Client: The target is a hydroxymyristoyl-ACP dehydratase from Burkholderiaceae, possibly one domain of the full protein. Target sequence: MMTVTGGARCVIRDTVDASHAAIPGHFPGHPVVPAVVLLERVSRAVAQSYAGAAITRIEHVKFVEVLRPGEPFEIVLSIDDDIVSFQCAKDAGSLFASGRLRAEVNAA
The binder is an 87-residue minibinder. Starting sequence: GPEIYFDKENNFYVPPLDLTKPSEEDKKKLRKILIGFPKEAEEELSEEEKEKLKKRRKKYEELLEKEKEPPNSIEELYRVYKRLIEQ

Computed backbone of the complex, before any changes:
Amino acid sequence: MMTVTGGARCVIRDTVDASHAAIPGHFPGHPVVPAVVLLERVSRAVAQSYAGAAITRIEHVKFVEVLRPGEPFEIVLSIDDDIVSFQCAKDAGSLFASGRLRAEVNAA
Amino acid sequence: GPEIYFDKENNFYVPPLDLTKPSEEDKKKLRKILIGFPKEAEEELSEEEKEKLKKRRKKYEELLEKEKEPPNSIEELYRVYKRLIEQ
Repeated sequence: MMTVTGGARCVIRDTVDASHAAIPGHFPGHPVVPAVVLLERVSRAVAQSYAGAAITRIEHVKFVEVLRPGEPFEIVLSIDDDIVSFQCAKDAGSLFASGRLRAEVNAA
Repeated sequence: GPEIYFDKENNFYVPPLDLTKPSEEDKKKLRKILIGFPKEAEEELSEEEKEKLKKRRKKYEELLEKEKEPPNSIEELYRVYKRLIEQ
């Protein structure tokens, strides 16, 4: 089977600014981006890349490394039917998060 | 590359969950997303900071019990998170 979207691969660059972050109780010297903040950025990237699609289900999400505020990163998306796969990597190329989601265009 | 994984259970992992029709088990998973911190960051805390974190998590759990509707999107989940941190 050819890929359903023919390699509908989207790359979105982002960063979570420390001054705008709703990061509660970040600790002196230990600021981290919460998982829900990163997921919101992935959700925006999905909507932006695929005609306003909304995530309806998480199949899995894995965080292998913390993301710090101010660190630039990329969200790489690919879609096959209603399945959206994402990978998040920092500029040095290290993968810090990945996952598989389901999304629907008409759910928006 | 990173030298540290998040915890002994081998990462901060979100298991399968339905956002549009969440089961009671799915609601427990949503709680983990909202109030969880990476284990790596938690292990760097002093005992005093860990106690403050326990109090904050307990407050968030109490507030989550009052939510009338479970979130049905990532955007709703984020809005709930913002309400929690503002309290």
Where does it sit?

Consultant: Its first strand and the following loop, residues 11 to 20, run along the target's Ile55–Val64 strand. Binder Phe12, Val14, Leu17 and Leu19 each pair with it backbone to backbone. Binder helices 1 and 4 cover target Val36, Val37, Leu39 and Glu40, while the middle of the binder reaches the loops around target Phe27, Val32 and Val66. The surface is largely greasy, with charged residues such as Lys62 and Arg68 at intervals.

Client: How far can the comparisons be trusted?

Consultant: Every structure and every ranking here is computed; nobody has measured binding. Each design is compared with the parent sequence, meaning the best one so far.

Client: Take Leu17→Phe with Tyr81→Met.

Consultant: Predicted binding is far weaker, so the parent sequence stays. Leu17 sits on target Ile58, and Tyr81 lies against Pro34, Val36 and Val37 while its side chain hydrogen-bonds to the backbone of Ala22. The model places neither new side chain with confidence. Methionine's lack of an aromatic ring may matter, but the two replacements can't be separated.

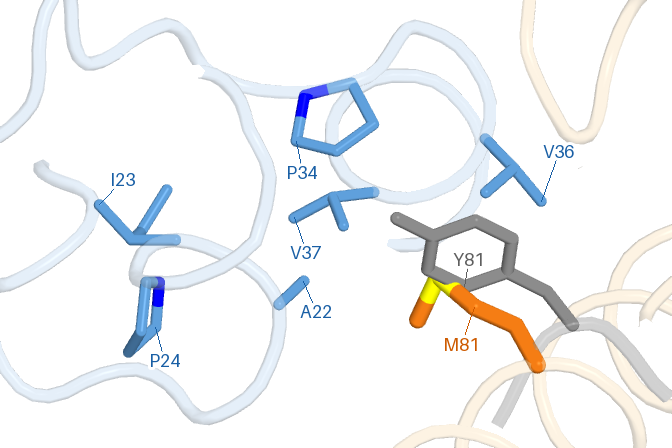
Tyr81→Met near target Ala22, Pro34, Val36 and Val37, with the old side chain gray, the new one orange and the target blue. The close-ups each come from a single predicted structure, whose polar contacts are dashed; the description keeps to bonds found in a majority of the models.

Client: And Leu34→Asn with Tyr81→Gln?

Consultant: A predicted loss, and the parent sequence is kept. In the parent, Leu34 rests on target Val36, which Tyr81 also touches. Neither new side chain has a reliable modelled position. Both are polar and neither is aromatic, which probably suits this greasy patch poorly.

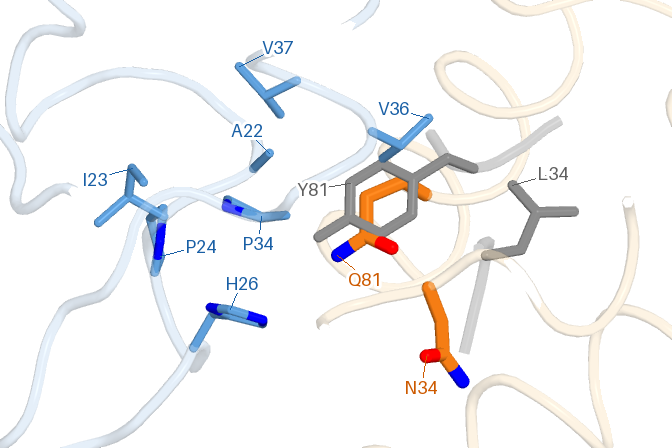
Tyr81→Gln and Leu34→Asn beside target Ala22, His26, Pro34 and Val36.

Client: What about Pro38→Val plus Lys82→Trp?

Consultant: Predicted binding is about level, so neither is carried forward. Trp82 meets target Ala21, Ala22 and His26, where Lys82 has no lasting contact. Val38, however, loses proline's contact with Val66, and Leu17, Leu19 and Ile33 each give up one as well. Phe37 gains Ala35 and Val36, and Glu40 a hydrogen bond to the backbone of Ala35. Gains and losses may simply offset.

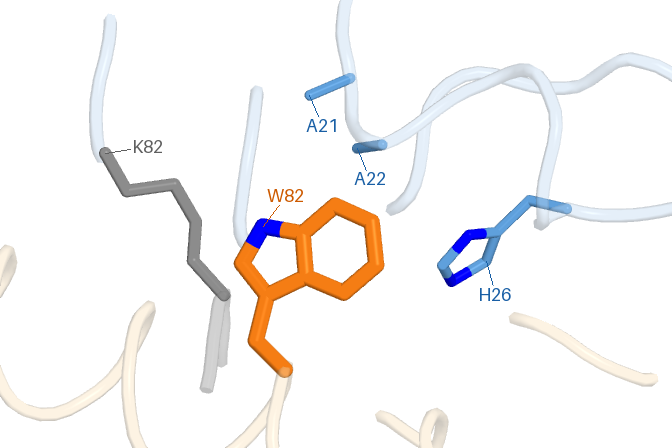
Lys82→Trp with target Ala21, Ala22 and His26.

Client: Phe12→Tyr together with Pro16→Leu?

Consultant: Predicted binding is weaker; the parent sequence stands. The contacts don't show why. Tyr12 keeps Phe12's place against target Ala35 and Phe63 and its backbone pairing with Phe63, and Leu16 adds Arg57 to proline's contact with Glu59. Leu19 also gains Ile58, while Ile33 leaves Val36. Tyrosine's extra hydroxyl may be unwelcome in greasy surroundings.

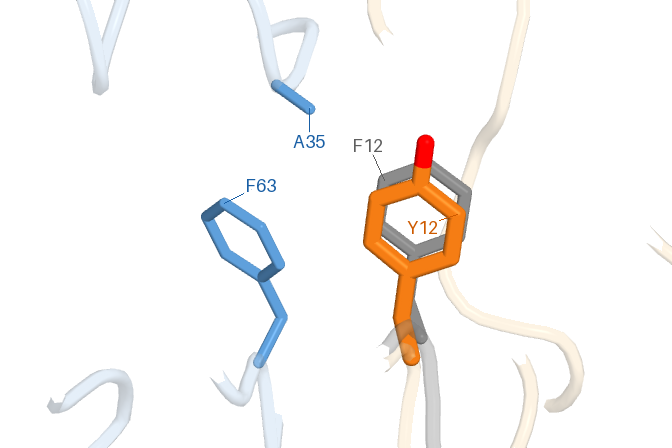
Phe12→Tyr with target Ala35 and Phe63.

Client: Now a single replacement, Glu44→Gln.

Consultant: It makes little predicted difference, and Glu44 is retained. Glu44 only grazes target His30, whereas Gln44 hydrogen-bonds to Arg68, and Tyr78 picks up His20. An uncharged partner for Arg68 seems to bring no clear net benefit.

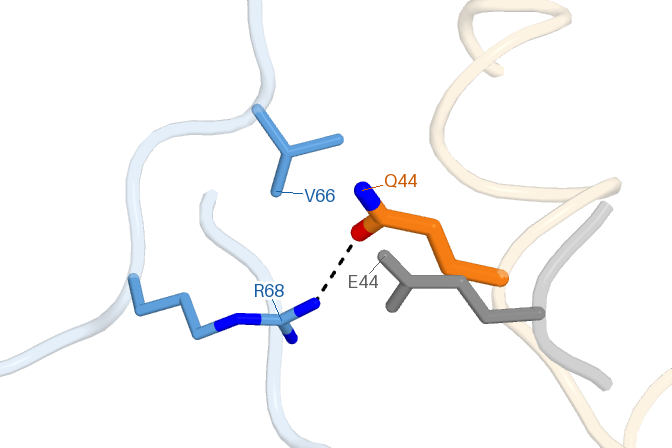
Glu44→Gln near target Val66 and Arg68, with the old binder laid onto the new pose.

Client: Tyr13→Val with Lys82→Leu?

Consultant: Predicted binding is stronger, and both replacements enter the parent sequence. Val13 still lies against target His60, as the larger tyrosine did. Leu82 touches Ala22, where lysine had no steady partner, and Tyr78 gains His20. A greasy side chain beside Ala22 may help, though the pair doesn't show which replacement matters.

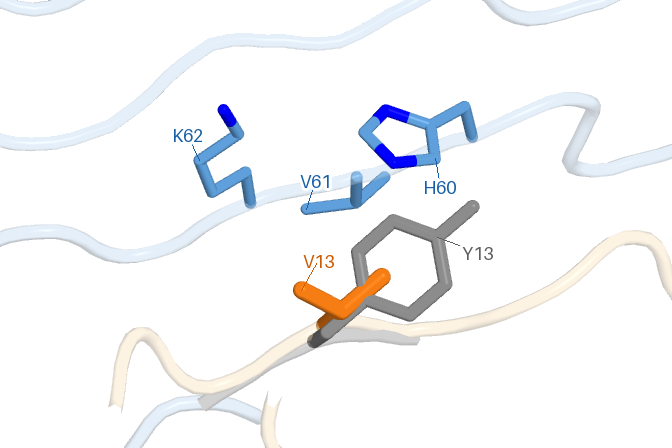
Tyr13→Val with target His60, Val61 and Lys62.

Client: Phe12→Trp and Ile74→Met?

Consultant: No real predicted change, so Phe12 and Ile74 remain. Trp12 keeps the backbone pairing and contact with target Phe63 but leaves Ala35. Met74 holds Leu39, Ser43 and Ile55 but drops Glu40. Elsewhere, Phe37 leaves Pro34 and Arg56 loses a hydrogen bond to His26. Both new side chains are still large and mostly greasy, which may be why the losses cost little.

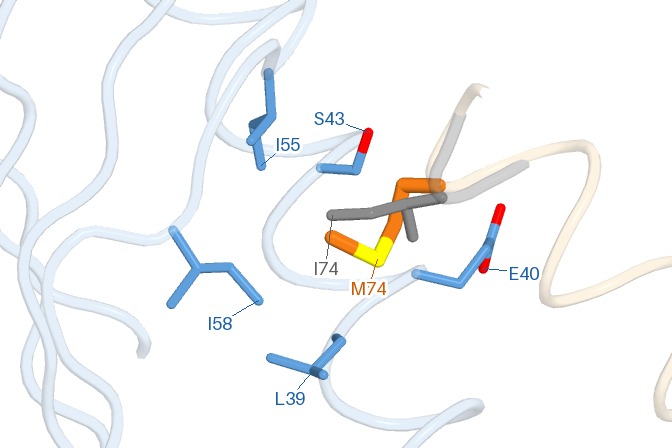
Ile74→Met with target Leu39, Glu40, Ser43, Ile55 and Ile58.

Client: What do methionines do on the strand, Phe12→Met with Val14→Met?

Consultant: They give a predicted loss, and the parent sequence is unchanged. Met12 keeps Phe63 and its backbone pairing but loses Ala35; Met14 preserves all of valine's contacts with target Ile58 and Val61. Ile85 gains Ala21 as Leu82 leaves Ala22. Losing the ring at position 12 may contribute, although Met14 could share the blame.

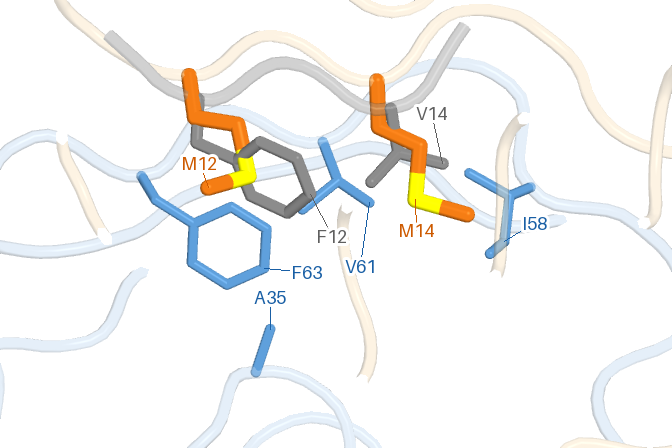
Val14→Met and Phe12→Met with target Ala35, Ile58, Val61 and Phe63.

Client: Asn11→Lys and Leu19→Gln?

Consultant: Predicted binding is much weaker, so both are dropped. Asn11 touches target Lys62 and Val64; Lys11 keeps only Val64. Gln19 retains Thr56 and its backbone pairing, but trades leucine's greasy contact with Ile55 for a side-chain hydrogen bond to that residue's backbone. Ile74 swaps Ser43 for Ile58, while Phe37 and Leu82 lose Pro34 and Ala22. A polar side chain at 19 is a plausible part of the problem.

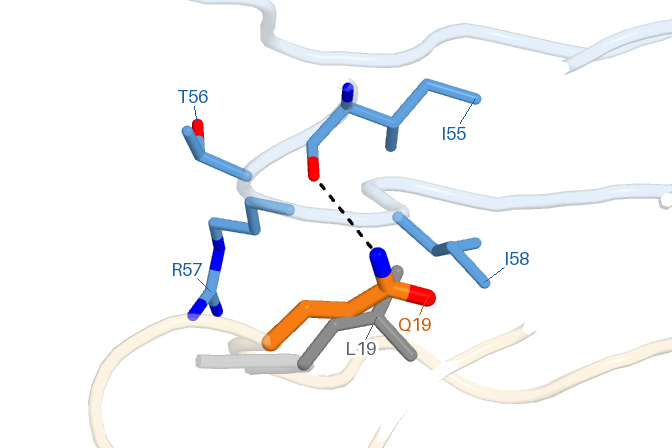
Leu19→Gln with target Ile55, Thr56, Arg57 and Ile58.

Client: Back to position 44, with Glu44→Lys alone.

Consultant: Predicted binding is roughly unchanged, and glutamate stays. That is surprising on charge grounds: in the current parent sequence Glu44 forms a salt bridge with target Arg68, lies against His30 and hydrogen-bonds to it through its own backbone. Lys44 instead brings a second positive charge near Arg68. The contacts don't explain the small effect; perhaps that salt bridge contributes little overall.

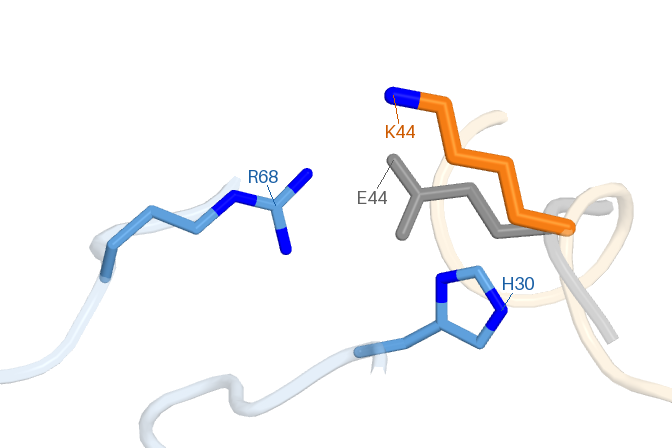
Glu44→Lys with target His30 and Arg68.

Client: Leu19→Ile with Glu75→Lys?

Consultant: Predicted binding holds about even, and neither is adopted. Ile19 keeps Thr56 and the backbone pairing, exchanging Ile55 for Arg57 and Ile58. Lys75 loses glutamate's hydrogen bond to target Ser43. Thr20 gains a backbone pairing with Thr56, while Phe37 leaves Pro34. Isoleucine is as greasy as leucine, which may be why position 19 tolerates it.

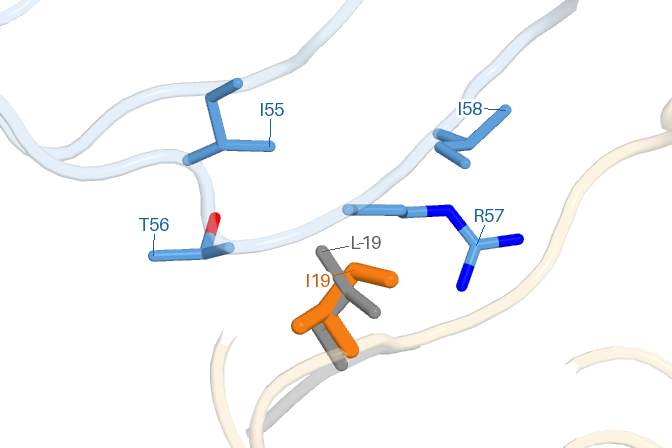
Leu19→Ile with target Ile55, Thr56, Arg57 and Ile58.

Client: Asp7→Pro and Phe12→His?

Consultant: A predicted loss; Asp7 and Phe12 are kept. Asp7 has only a marginal contact with target Lys62, and Pro7 has none. His12 keeps the backbone pairing and Phe63 but loses Ala35, and Phe37 moves off Val32 and Pro34. Histidine is more polar than phenylalanine, a likely handicap here, though Pro7 may also contribute.

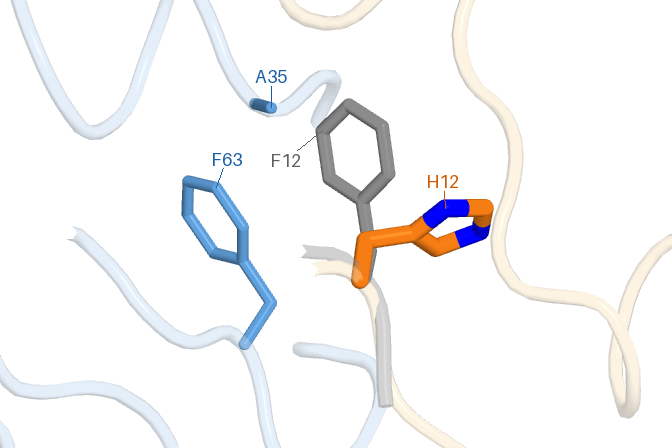
Phe12→His with target Ala35 and Phe63.

Client: Leu64→Phe with Tyr81→Phe?

Consultant: Predicted binding is stronger, and both join the parent sequence. Phe81 gives up tyrosine's hydrogen bond to target His26 but still lies against that residue, along with Ala22, Pro34 and Val36. Position 64 touches nothing on the target before or after, so any effect there is indirect. Ile85 gains Ala21, while Arg56 and Leu82 lose His26 and Ala22. Keeping the ring without its polar hydroxyl may suit this mostly greasy pocket, but the pair leaves credit unassigned.

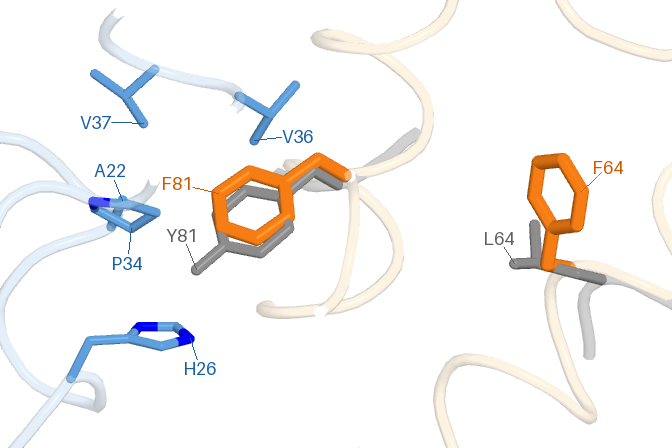
Tyr81→Phe and Leu64→Phe, with target Ala22, His26, Pro34, Val36 and Val37.

Client: Phe37→Leu and Glu44→Arg?

Consultant: Predicted binding is weaker, and the parent sequence remains. Phe37 spans target His26, Phe27, Val32 and Pro34; the smaller Leu37 reaches only Phe27. Arg44 loses both His30 and the salt bridge with Arg68, and Glu40 leaves Val66. The lost bulk at 37 is a reasonable suspect, since reversing the charge at 44 with lysine alone changed little. Arginine itself isn't isolated.

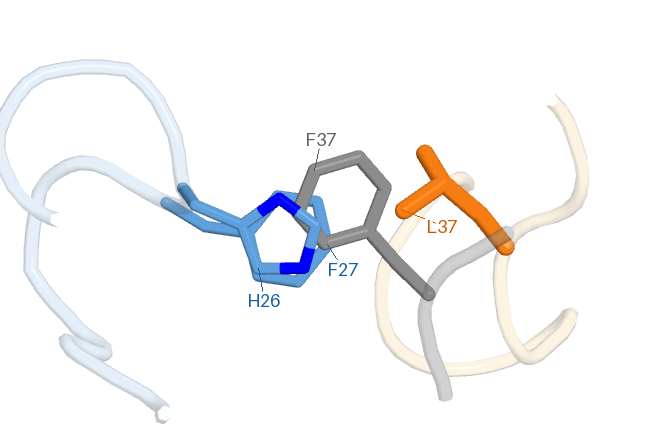
Phe37→Leu near target His26 and Phe27, with the old binder laid onto the new pose.

Client: Val13→Ile with Pro16→Gly?

Consultant: It's a predicted loss, so Val13 and Pro16 stay. Ile13 keeps target Lys62 but moves off His60. Gly16 gains a backbone pairing with Glu59, where proline makes only light contact with Arg57, Ile58 and Glu59. Asp7 also forms a salt bridge with Lys62. Those gains don't rescue the design; glycine's missing side chain may be part of the cost.

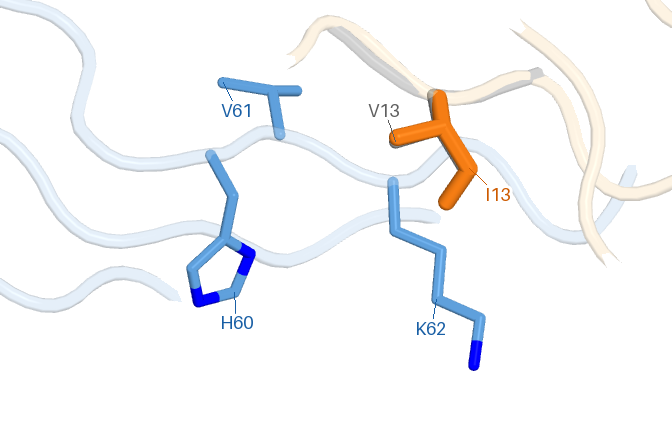
Val13→Ile with target His60, Val61 and Lys62.

Client: Val13→Glu and Val14→Tyr?

Consultant: Predicted binding falls sharply, and both valines are retained. Glu13 keeps His60 and Lys62 and even adds a salt bridge to Lys62. Tyr14 holds Val61 and its backbone pairing but exchanges Ile58 for Ala35 and Phe63. Pro16 gains Glu59, and Glu40 loses Val66. Tyrosine is much bulkier than valine, so poor fit at 14 is possible, but unproven.

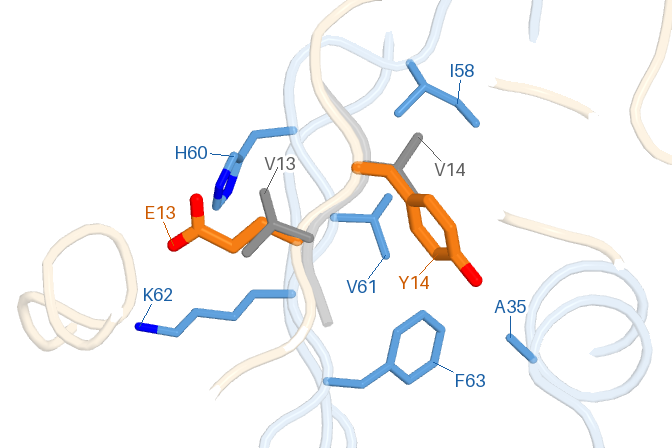
Val14→Tyr and Val13→Glu with target Ala35, Ile58, His60, Val61, Lys62 and Phe63.

Client: Leu19→Phe with Glu49→Arg?

Consultant: Predicted binding is weaker, and neither is kept. Phe19 retains Thr56 and the backbone pairing, swapping Ile55 for Ile58. Glu49 has slight contact with target Pro28 and His30; Arg49's side chain hydrogen-bonds to the backbone of Pro28. New salt bridges join Asp7 to Lys62 and Asp18 to Arg57, while Val13 and Glu40 lose Lys62 and Val66. This tally doesn't explain the loss; phenylalanine may be too bulky at 19.

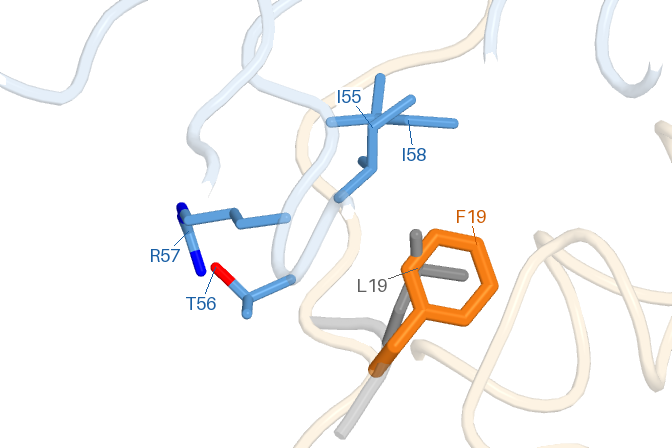
Leu19→Phe with target Ile55, Thr56, Arg57 and Ile58.

Client: Ala41→Phe on its own?

Consultant: Predicted binding is stronger, and Phe41 enters the parent sequence. Ala41 skims target Phe27, Val32 and Val66; Phe41 sits firmly against all three and His30. Pro16 gains Glu59, and Pro38 gains Phe63 and Val64. Val13, Glu40 and Leu45 lose Lys62, Val66 and Phe27 respectively. The large aromatic side chain probably fills space that alanine leaves open, and here the gain belongs to one replacement.

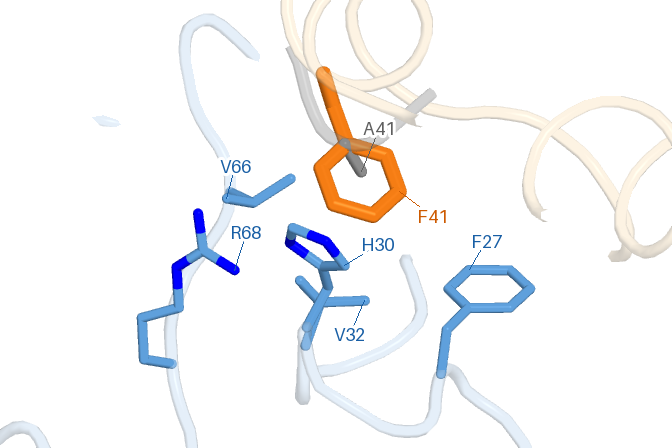
Ala41→Phe with target Phe27, His30, Val32, Val66 and Arg68.

Client: Ile33→Leu with Arg56→Asn?

Consultant: A predicted loss, leaving the parent sequence as it was. Leu33 keeps target Leu39 but trades Val36 for Phe63. Arg56 touches Gly25 and His26 and hydrogen-bonds through its side chain to the backbone of Gly25; Asn56 merely brushes Gly25 and Phe27. Val14 also leaves Val61. Asparagine is shorter, which may explain the lost hold on this loop, though Leu33 could contribute.

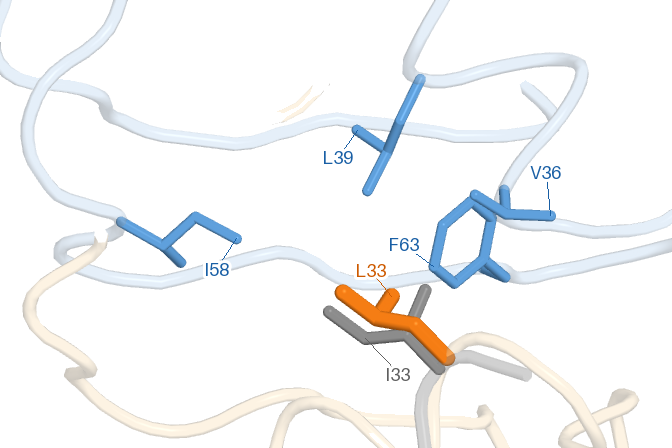
Ile33→Leu with target Val36, Leu39, Ile58 and Phe63.

Client: Which design finishes best?

Consultant: The parent sequence carrying Tyr13→Val, Ala41→Phe, Leu64→Phe, Tyr81→Phe and Lys82→Leu. Its predicted binding is far stronger than the starting design's, and its modelled interface is confident. Final sequence: GPEIYFDKENNFVVPPLDLTKPSEEDKKKLRKILIGFPKEFEEELSEEEKEKLKKRRKKYEELFEKEKEPPNSIEELYRVFLRLIEQ

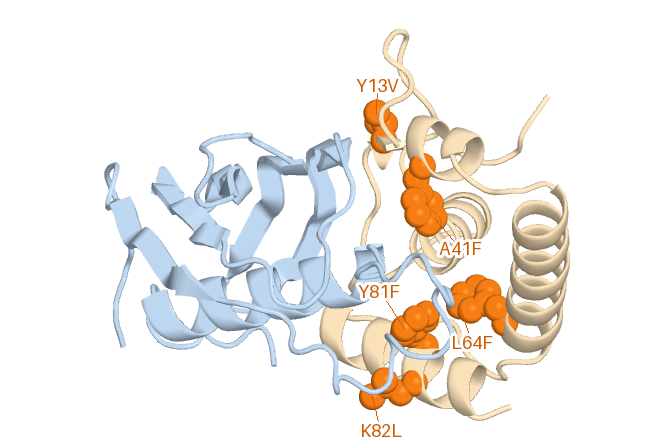
The whole final complex, with the target pale blue, the binder pale orange and the side chains that differ from the start shown as orange spheres.

Client: So what does this target want from a binder?

Consultant: The predictions favor a greasy, well-fitted surface held by the strand pairing. At 12, keep phenylalanine: designs with tyrosine, methionine or histidine are weaker, and tryptophan only breaks even, though each had a companion replacement. Valine suits 14, where methionine and tyrosine both appear in losing pairs. Valine also serves at 13, with less certainty. At 19, use leucine or perhaps isoleucine; avoid glutamine and be wary of phenylalanine.

Around target Phe27, Val32 and Val66, the clearest lesson is a large aromatic at 41, because Phe41 was tested alone. Phe37 looks worth keeping nearby. At 81, the predictions favor an aromatic ring, with phenylalanine in the best design and methionine and glutamine in weaker ones. Ile33, Leu34 and Arg56 also merit keeping, on the evidence of one paired design each.

Client: And the charges?

Consultant: Don't count on them alone. Glu44 can become glutamine or lysine with little predicted change, and a new salt bridge from Glu13 to target Lys62 doesn't save its design. Leu82 and Phe64 belong to the best sequence, but their separate contributions remain unknown.